The starting design was a 123-residue nanobody (VHH) directed at a DUF397 domain-containing protein from Nocardia. It could not be placed on the target with any confidence. Every structure here was modelled, and every effect on binding was judged from the predicted interface rather than measured.

Target sequence: MSTSFFKSTFSGSDQTCVEVAHRTDTVLIRDSKYTGPVHEQPTVSVPASDWPAFLDLVLSLRSGKPGGAVEIALHPDGGATIVGEGAALVYNADEWDAFAKGVADGEFDRH

Starting nanobody: EVQLLESGGGEVQPGGSLRLSCAASGFTISVRNMSWYRQAPGKQREWVSIIRYGGSPKYAESVKGRFTISRDNAKNTLYLQMSSLRAEDTAVYYCARVRSYYDETSESSVSYWGQGTLVTVKP

Predicted starting complex, target first:
Amino acid sequence: MSTSFFKSTFSGSDQTCVEVAHRTDTVLIRDSKYTGPVHEQPTVSVPASDWPAFLDLVLSLRSGKPGGAVEIALHPDGGATIVGEGAALVYNADEWDAFAKGVADGEFDRH
Amino acid sequence: EVQLLESGGGEVQPGGSLRLSCAASGFTISVRNMSWYRQAPGKQREWVSIIRYGGSPKYAESVKGRFTISRDNAKNTLYLQMSSLRAEDTAVYYCARVRSYYDETSESSVSYWGQGTLVTVKP
């Protein structure tokens, strides 16, 4: 099954970034820096019901759990790690900043 | 789904007061920029007030000192306290969620609109 991932409009076309895909009952998050086999790419799955809290947590500038097993851990330098069941996605400050700006402008809202 | 539902409109005498409410769902109001707009009969919709995440409220000159924007984070609700109402305040008032990286007083910055609540100040 094909899944369409997209990134923040605040990310440059060649910039590594947070990638997000909306599924029926979940939201998938992955790291564009991954270079291995596509079907083995680590993804974090956030239940759709937890997604508003996930976005709110991103904007609050705090580490925490939006619900369930998913956690956002902020780095002192402005990056972040998204920890999920079986995967951890590590982002530098530029990647996280672009993602947070997209979140603030509603780019990752579910419709 | 993001939804904004205004209430509290009605008829009021000149000099009177009303408090408008906007119940938000699908997002947390305290981490977003929120605005009120209004549209008088036959006129373009105009910005009234904004409350920013981490910032001070701002007001249009025509309402400064008479209107107060606020929010109750526990109820996820935006308010507009209107006092010293005048006939020219008669309008449909709209709650709006506003983008952070756009001109905050321009309609182009609005990402979501409520359906509006009518305020009528009797002549």

Residues are numbered sequentially along each chain, not by an antibody scheme, and all substitutions were in the binder.

## Design 1: Ser100Arg

Ser100 lay in CDR3, with no contacts that could be assigned in the uncertain starting pose. With arginine there, the design was predicted to bind better and became the parent, the running best on which further substitutions were made. Arg100 packed against target Ala104 and made a backbone hydrogen bond to target Asp105. Its long side chain may have helped seat the loop against the end of that helix.

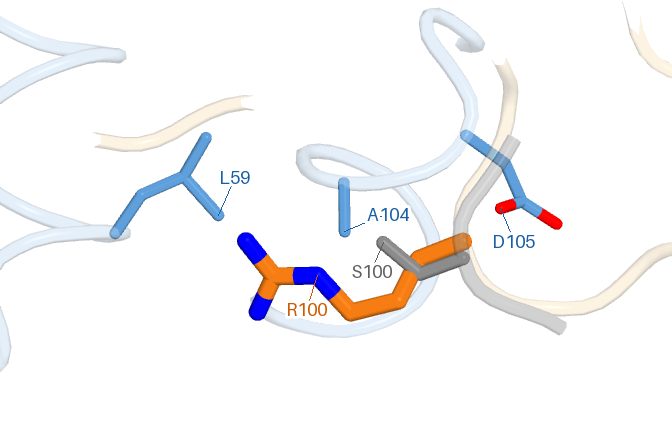
Ser100Arg with target Leu59, Ala104 and Asp105, showing the old side chain in gray, the new one in orange and target residues in blue. Only one of the repeated predictions is pictured each time, with dashes for its possible hydrogen bonds; only those that persist from model to model count as bonds in the text.

## Design 2: Phe27Asn

Phe27, in CDR1, only grazed target Asp56. Asparagine was predicted to weaken binding greatly, and the pose became uncertain. So slight a contact hardly explained the loss; the aromatic ring may instead have supported the shape of CDR1.

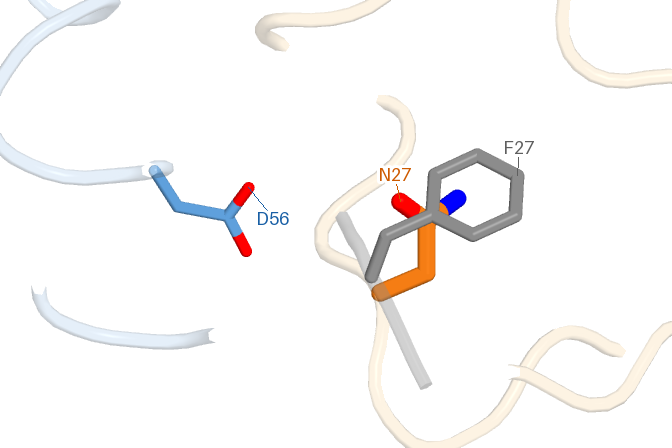
Phe27Asn beside target Asp56.

## Design 3: Tyr112Asn

Tyr112, in CDR3, hydrogen-bonded to Asp109 in a target loop. The asparagine design was predicted to bind far worse and could not be placed reliably. Asparagine can also form hydrogen bonds, but it was probably too short to reach the same partner.

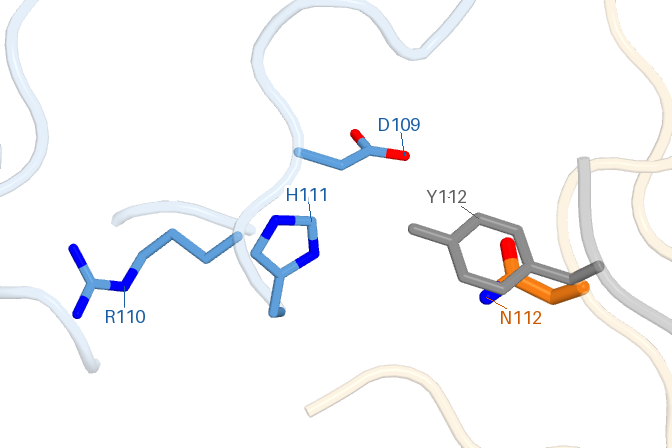
Tyr112Asn with target Asp109, Arg110 and His111.

## Design 4: Gly54Asp

Gly54, in CDR2, had no consistent contact with the target. Aspartate was predicted to be highly advantageous, and the parent now carried Gly54Asp + Ser100Arg. Asp54 made no lasting contact either, so the contacts did not explain the gain. Replacing a flexible glycine may have steadied the loop.

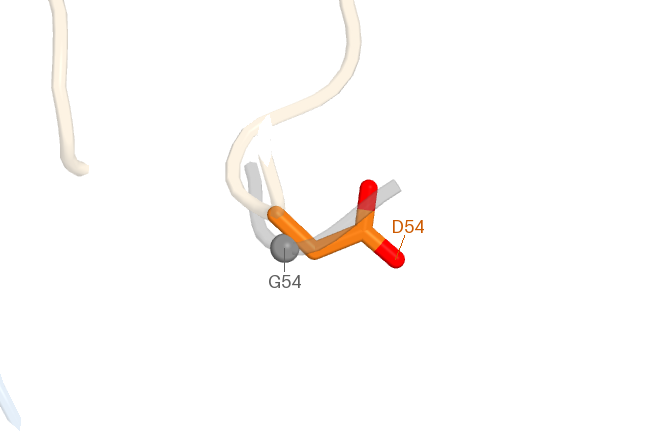
Gly54Asp, with no target residue close enough to be drawn.

## Design 5: Thr28Tyr

Thr28, in CDR1, lay against Asp56 on a target helix and hydrogen-bonded to it through both backbone and side chain. Tyrosine was predicted to be severely damaging, and no dependable pose remained. Its bulky ring probably could not put a hydroxyl where the compact threonine had held one.

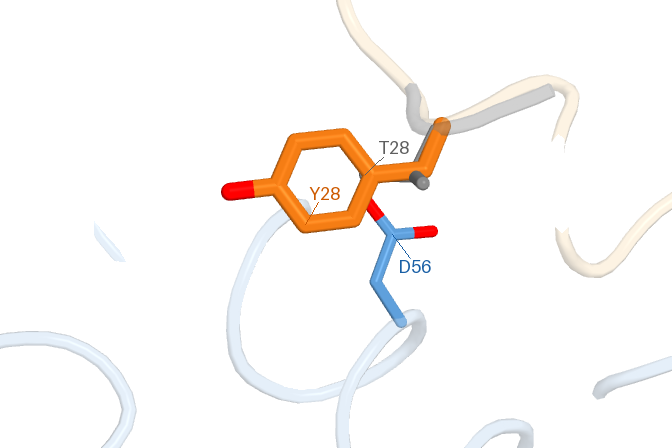
Thr28Tyr beside target Asp56.

## Design 6: Arg100Lys

Arg100 rested on target Ala104 and made a backbone hydrogen bond to target Asp105. With lysine, the nanobody was predicted to bind far more weakly. Both contacts and the positive charge survived, leaving the loss unexplained, though it suggested that arginine's broad guanidinium group offered something beyond charge.

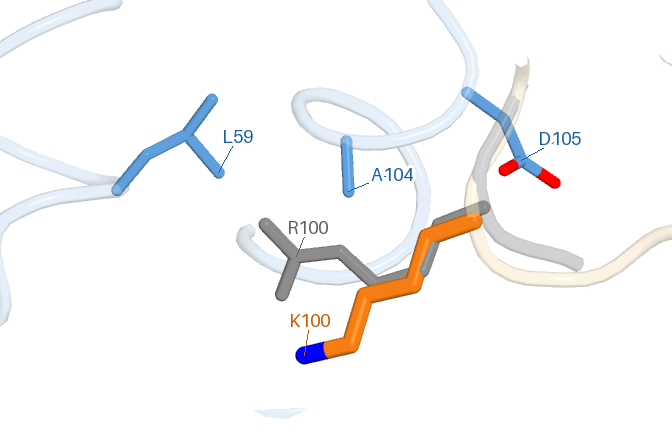
Arg100Lys with target Leu59, Ala104 and Asp105.

## Design 7: Tyr102Arg

Tyr102, in CDR3, packed against target Asp105. Arginine was predicted to weaken binding sharply. This was despite new salt bridges to target Asp105 and Glu107, and new packing of binder Tyr101 on target Ala104. Surface salt bridges compete with water and may not have repaid the loss of the aromatic ring.

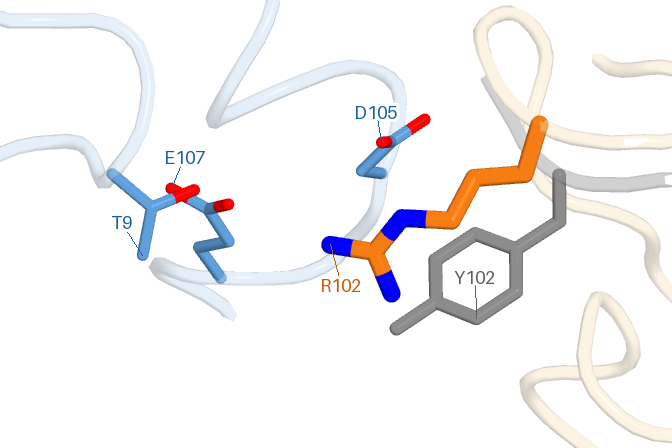
Tyr102Arg with target Thr9, Asp105 and Glu107.

## Design 8: Glu104Asp

The binder's Glu104, in CDR3, made no persistent contact with the target. Shortened to aspartate, it gave a design predicted to bind worse. The new residue kept the charge and likewise found no steady partner, so the contacts offered no explanation.

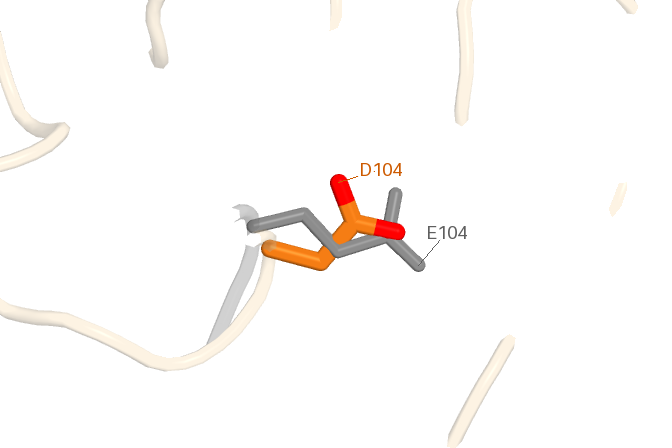
Glu104Asp, with no target residue near enough to show.

## Design 9: Tyr112Asn

In the parent that now included Asp54, Tyr112 hydrogen-bonded to target Asp109 and also leaned on target His111. Asparagine was again predicted to be very damaging. Asn112 had no stable contact with the target, and binder Val31 came away from target Ser60. The same outcome in two backgrounds pointed to a need for tyrosine's reach or ring.

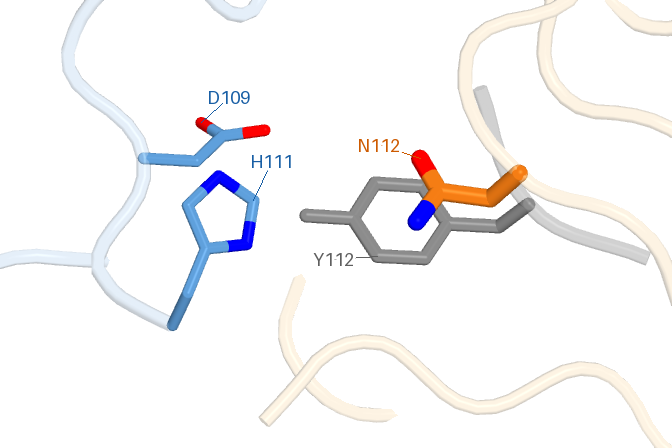
Tyr112Asn with target Asp109 and His111.

## Design 10: Tyr102Phe

Tyr102 lay against target Asp105, and this substitution removed only its hydroxyl. The change was predicted to be tolerated, with binding about the same, and was not carried forward. Phe102 kept the packing. Taken with the arginine result, this suggested that the ring mattered and the hydroxyl was dispensable.

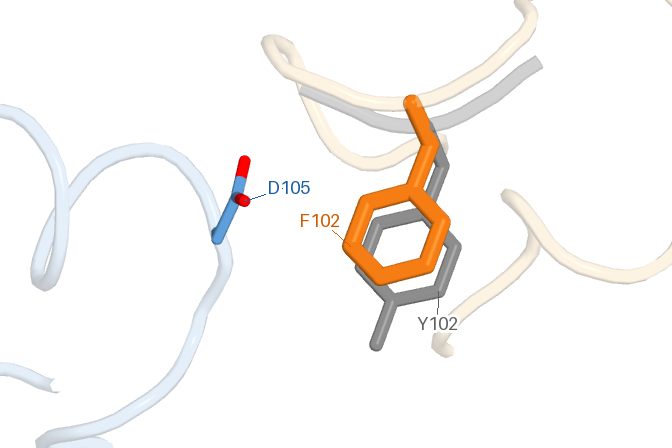
Tyr102Phe beside target Asp105.

## Design 11: Arg99His

Arg99, in CDR3, also packed against target Asp105. The histidine design was predicted to bind much more weakly. His99 kept that packing and added a hydrogen bond to the same residue's backbone, but binder Arg32 lost its salt bridge to target Asp109. That loss, or reduced positive charge beside an acidic surface, may have outweighed the new bond.

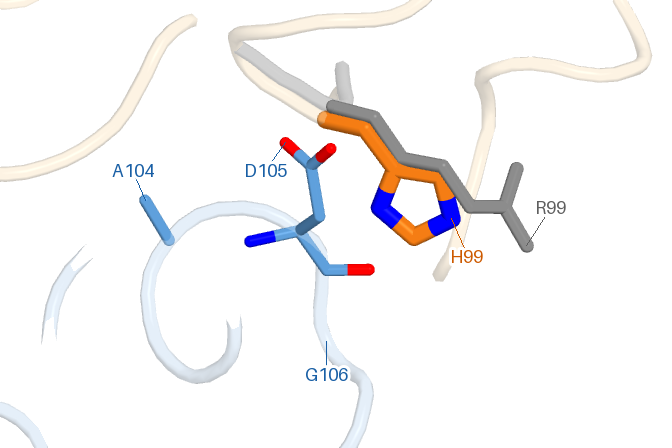
Arg99His with target Ala104, Asp105 and Gly106.

## Design 12: Arg32Tyr

Arg32, in CDR1, packed on target Leu59, hydrogen-bonded to the backbone of target Val103 and Ala104, and formed a salt bridge with target Asp109. Tyrosine was predicted to weaken binding greatly. It lay against target Leu59 and Ala104 but made none of the polar contacts. Binder Tyr112 gained packing on target Asp109, while binder Val31 left target Ser60. Packing apparently could not replace a charged group suited to both a carboxylate and the carbonyls at a helix end.

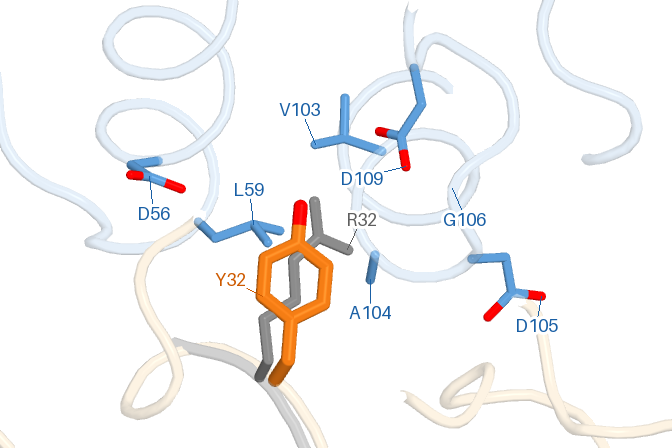
Arg32Tyr with target residues including Leu59, Val103, Ala104 and Asp109.

## Design 13: Arg32Phe

Phenylalanine replaced the same arginine, which linked target Leu59, Val103, Ala104 and Asp109. This design was predicted to bind far worse and had no well-defined pose. A ring with neither charge nor a hydrogen-bond donor presumably could not maintain the polar network.

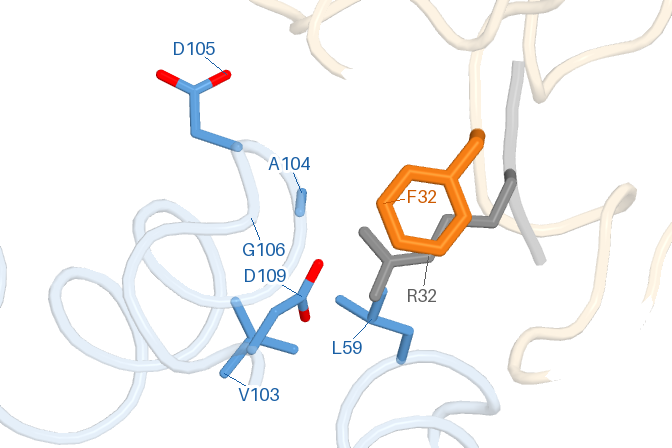
Arg32Phe among target residues including Leu59, Val103, Ala104 and Asp109.

## Design 14: Arg100Thr

Arg100, in contact with target Ala104 and Asp105, was exchanged for a small, branched residue. The design was predicted to bind more weakly. Thr100 kept the backbone hydrogen bond to target Asp105 but not the packing on target Ala104, which binder Tyr101 now touched. Binder Val31 lost contact with target Ser60. Neutral threonine cost less than lysine had, so charge alone did not seem to govern this position.

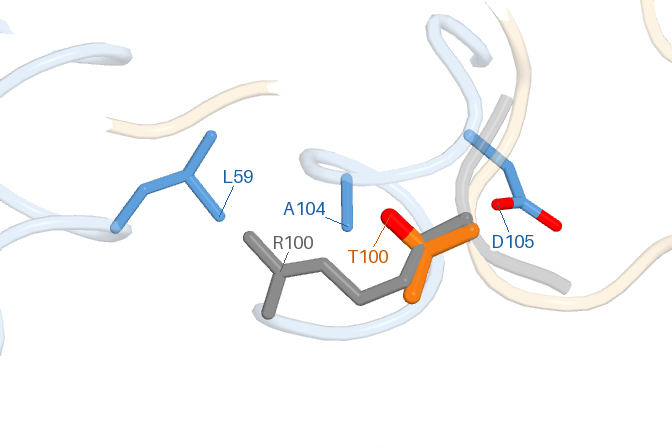
Arg100Thr with target Leu59, Ala104 and Asp105.

## Design 15: Arg100Gly

This substitution removed the side chain of Arg100, the residue that packed on target Ala104 and made a backbone hydrogen bond to target Asp105. It was predicted to be highly damaging, and the binder's placement became unreliable. Glycine may have left CDR3 too flexible to hold its backbone against the helix.

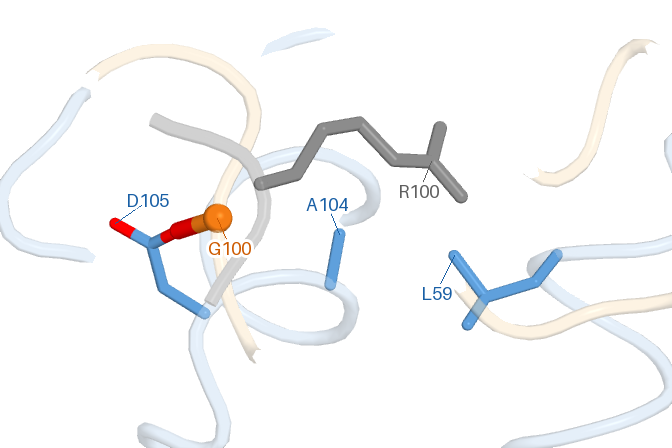
Arg100Gly with target Leu59, Ala104 and Asp105.

## Design 16: Gly26Pro

Gly26, at the start of CDR1, just brushed target Pro52. Proline was predicted to leave binding essentially unchanged, so the parent was kept. Pro26 packed against target Pro52, but this probably peripheral contact seemed to bring no net benefit.

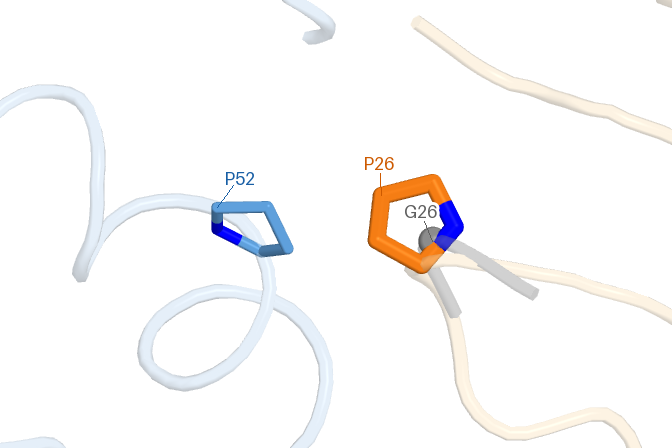
Gly26Pro beside target Pro52.

## Design 17: Arg99Asn

Arg99 rested against target Asp105 in the parent. With asparagine, the nanobody was predicted to bind far worse. Asn99 kept the packing and hydrogen-bonded to the backbone of target Asp105, while binder Tyr101 gained contact with target Ala104. The salt bridge from binder Arg32 survived this time, making the loss of Arg99's charge or length the likelier common cause for histidine and asparagine.

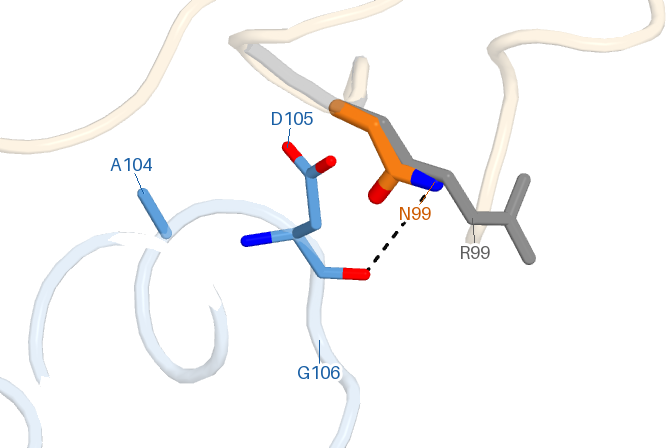
Arg99Asn with target Ala104, Asp105 and Gly106.

## Design 18: Ser111Asn

Ser111, in CDR3, had no regular partner on the target. Asparagine was predicted to strengthen binding, and this design became the parent. Asn111 hydrogen-bonded to the backbone of target Asp105, binder Tyr101 gained packing on target Ala104, and binder Val31 left target Ser60. Those last two shifts had also appeared in designs predicted to bind worse, so the longer side chain's new hydrogen bond was the more plausible source of the gain.

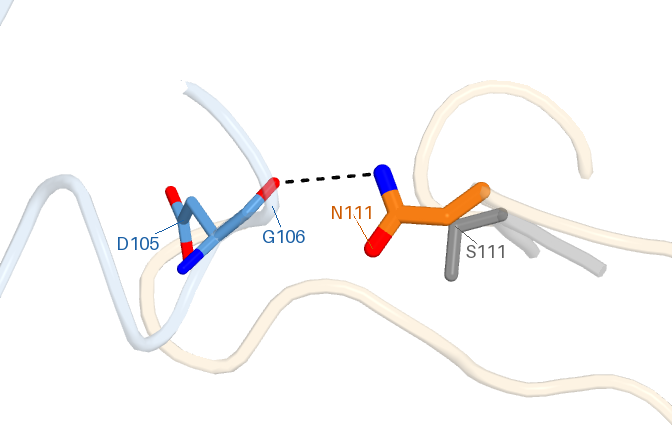
Ser111Asn with target Asp105 and Gly106.

## Design 19: Tyr112Leu

Tyr112 still hydrogen-bonded to target Asp109 and packed against target His111. Leucine was predicted to weaken binding severely. It made no sustained target contact, and binder Arg32 lost both its hydrogen bond to the backbone of target Ala104 and its salt bridge to target Asp109. Since neither a small amide nor aliphatic bulk had replaced tyrosine, the position probably needed a long aromatic side chain with a polar tip.

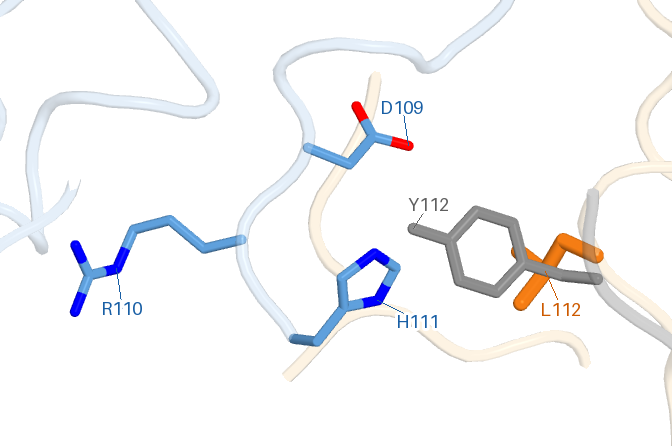
Tyr112Leu with target Asp109, Arg110 and His111.

## The best design and what the target favored

The best design overall was Gly54Asp + Ser100Arg + Ser111Asn. It was predicted to bind far more tightly than the start, and its interface was modelled with confidence.

Final nanobody: EVQLLESGGGEVQPGGSLRLSCAASGFTISVRNMSWYRQAPGKQREWVSIIRYDGSPKYAESVKGRFTISRDNAKNTLYLQMSSLRAEDTAVYYCARVRRYYDETSESSVNYWGQGTLVTVKP

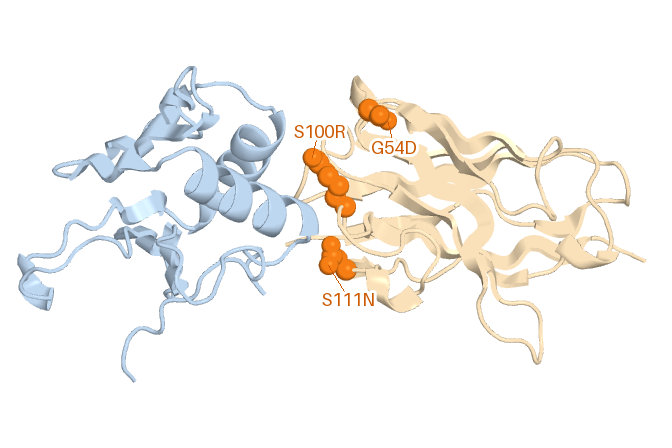
The whole final complex, with the target in pale blue, the binder in pale orange and the side chains from Gly54Asp + Ser100Arg + Ser111Asn as orange spheres.

The predictions favored a binder that gripped the target's helix end at Val103 to Asp105 and the nearby loop residue Asp109. Binder Arg32 spanned the two, Arg97 added a salt bridge to target Asp109, and Tyr112 engaged target Asp109 and His111. Binder Arg99, Arg100, Tyr101 and Asn111 gathered around target Asp105, with Tyr101 also packing on target Phe10, Lys101 and Ala104. On the other contacted helix, binder Thr28 hydrogen-bonded to target Asp56 and binder Val31 lay on target Leu59. Binder Val31, Arg97 and Tyr101 were never varied, so their importance rested on modelled contacts alone.

In the binder, the predictions favored arginine at 32, 99 and 100, tyrosine at 112, compact threonine at 28 and asparagine's amide at 111. They also favored aromatic rings at 27 and 102, aspartate at 54 and glutamate at 104, although none of these was among the final contacts. Proline at 26 and phenylalanine at 102 were tolerated. The predictions argued against replacing the tested arginines, even with lysine at 100, and against a bulky ring at 28 or giving up the aromatic side chains. A new hydrogen bond or salt bridge did not make up for losing one of these residues.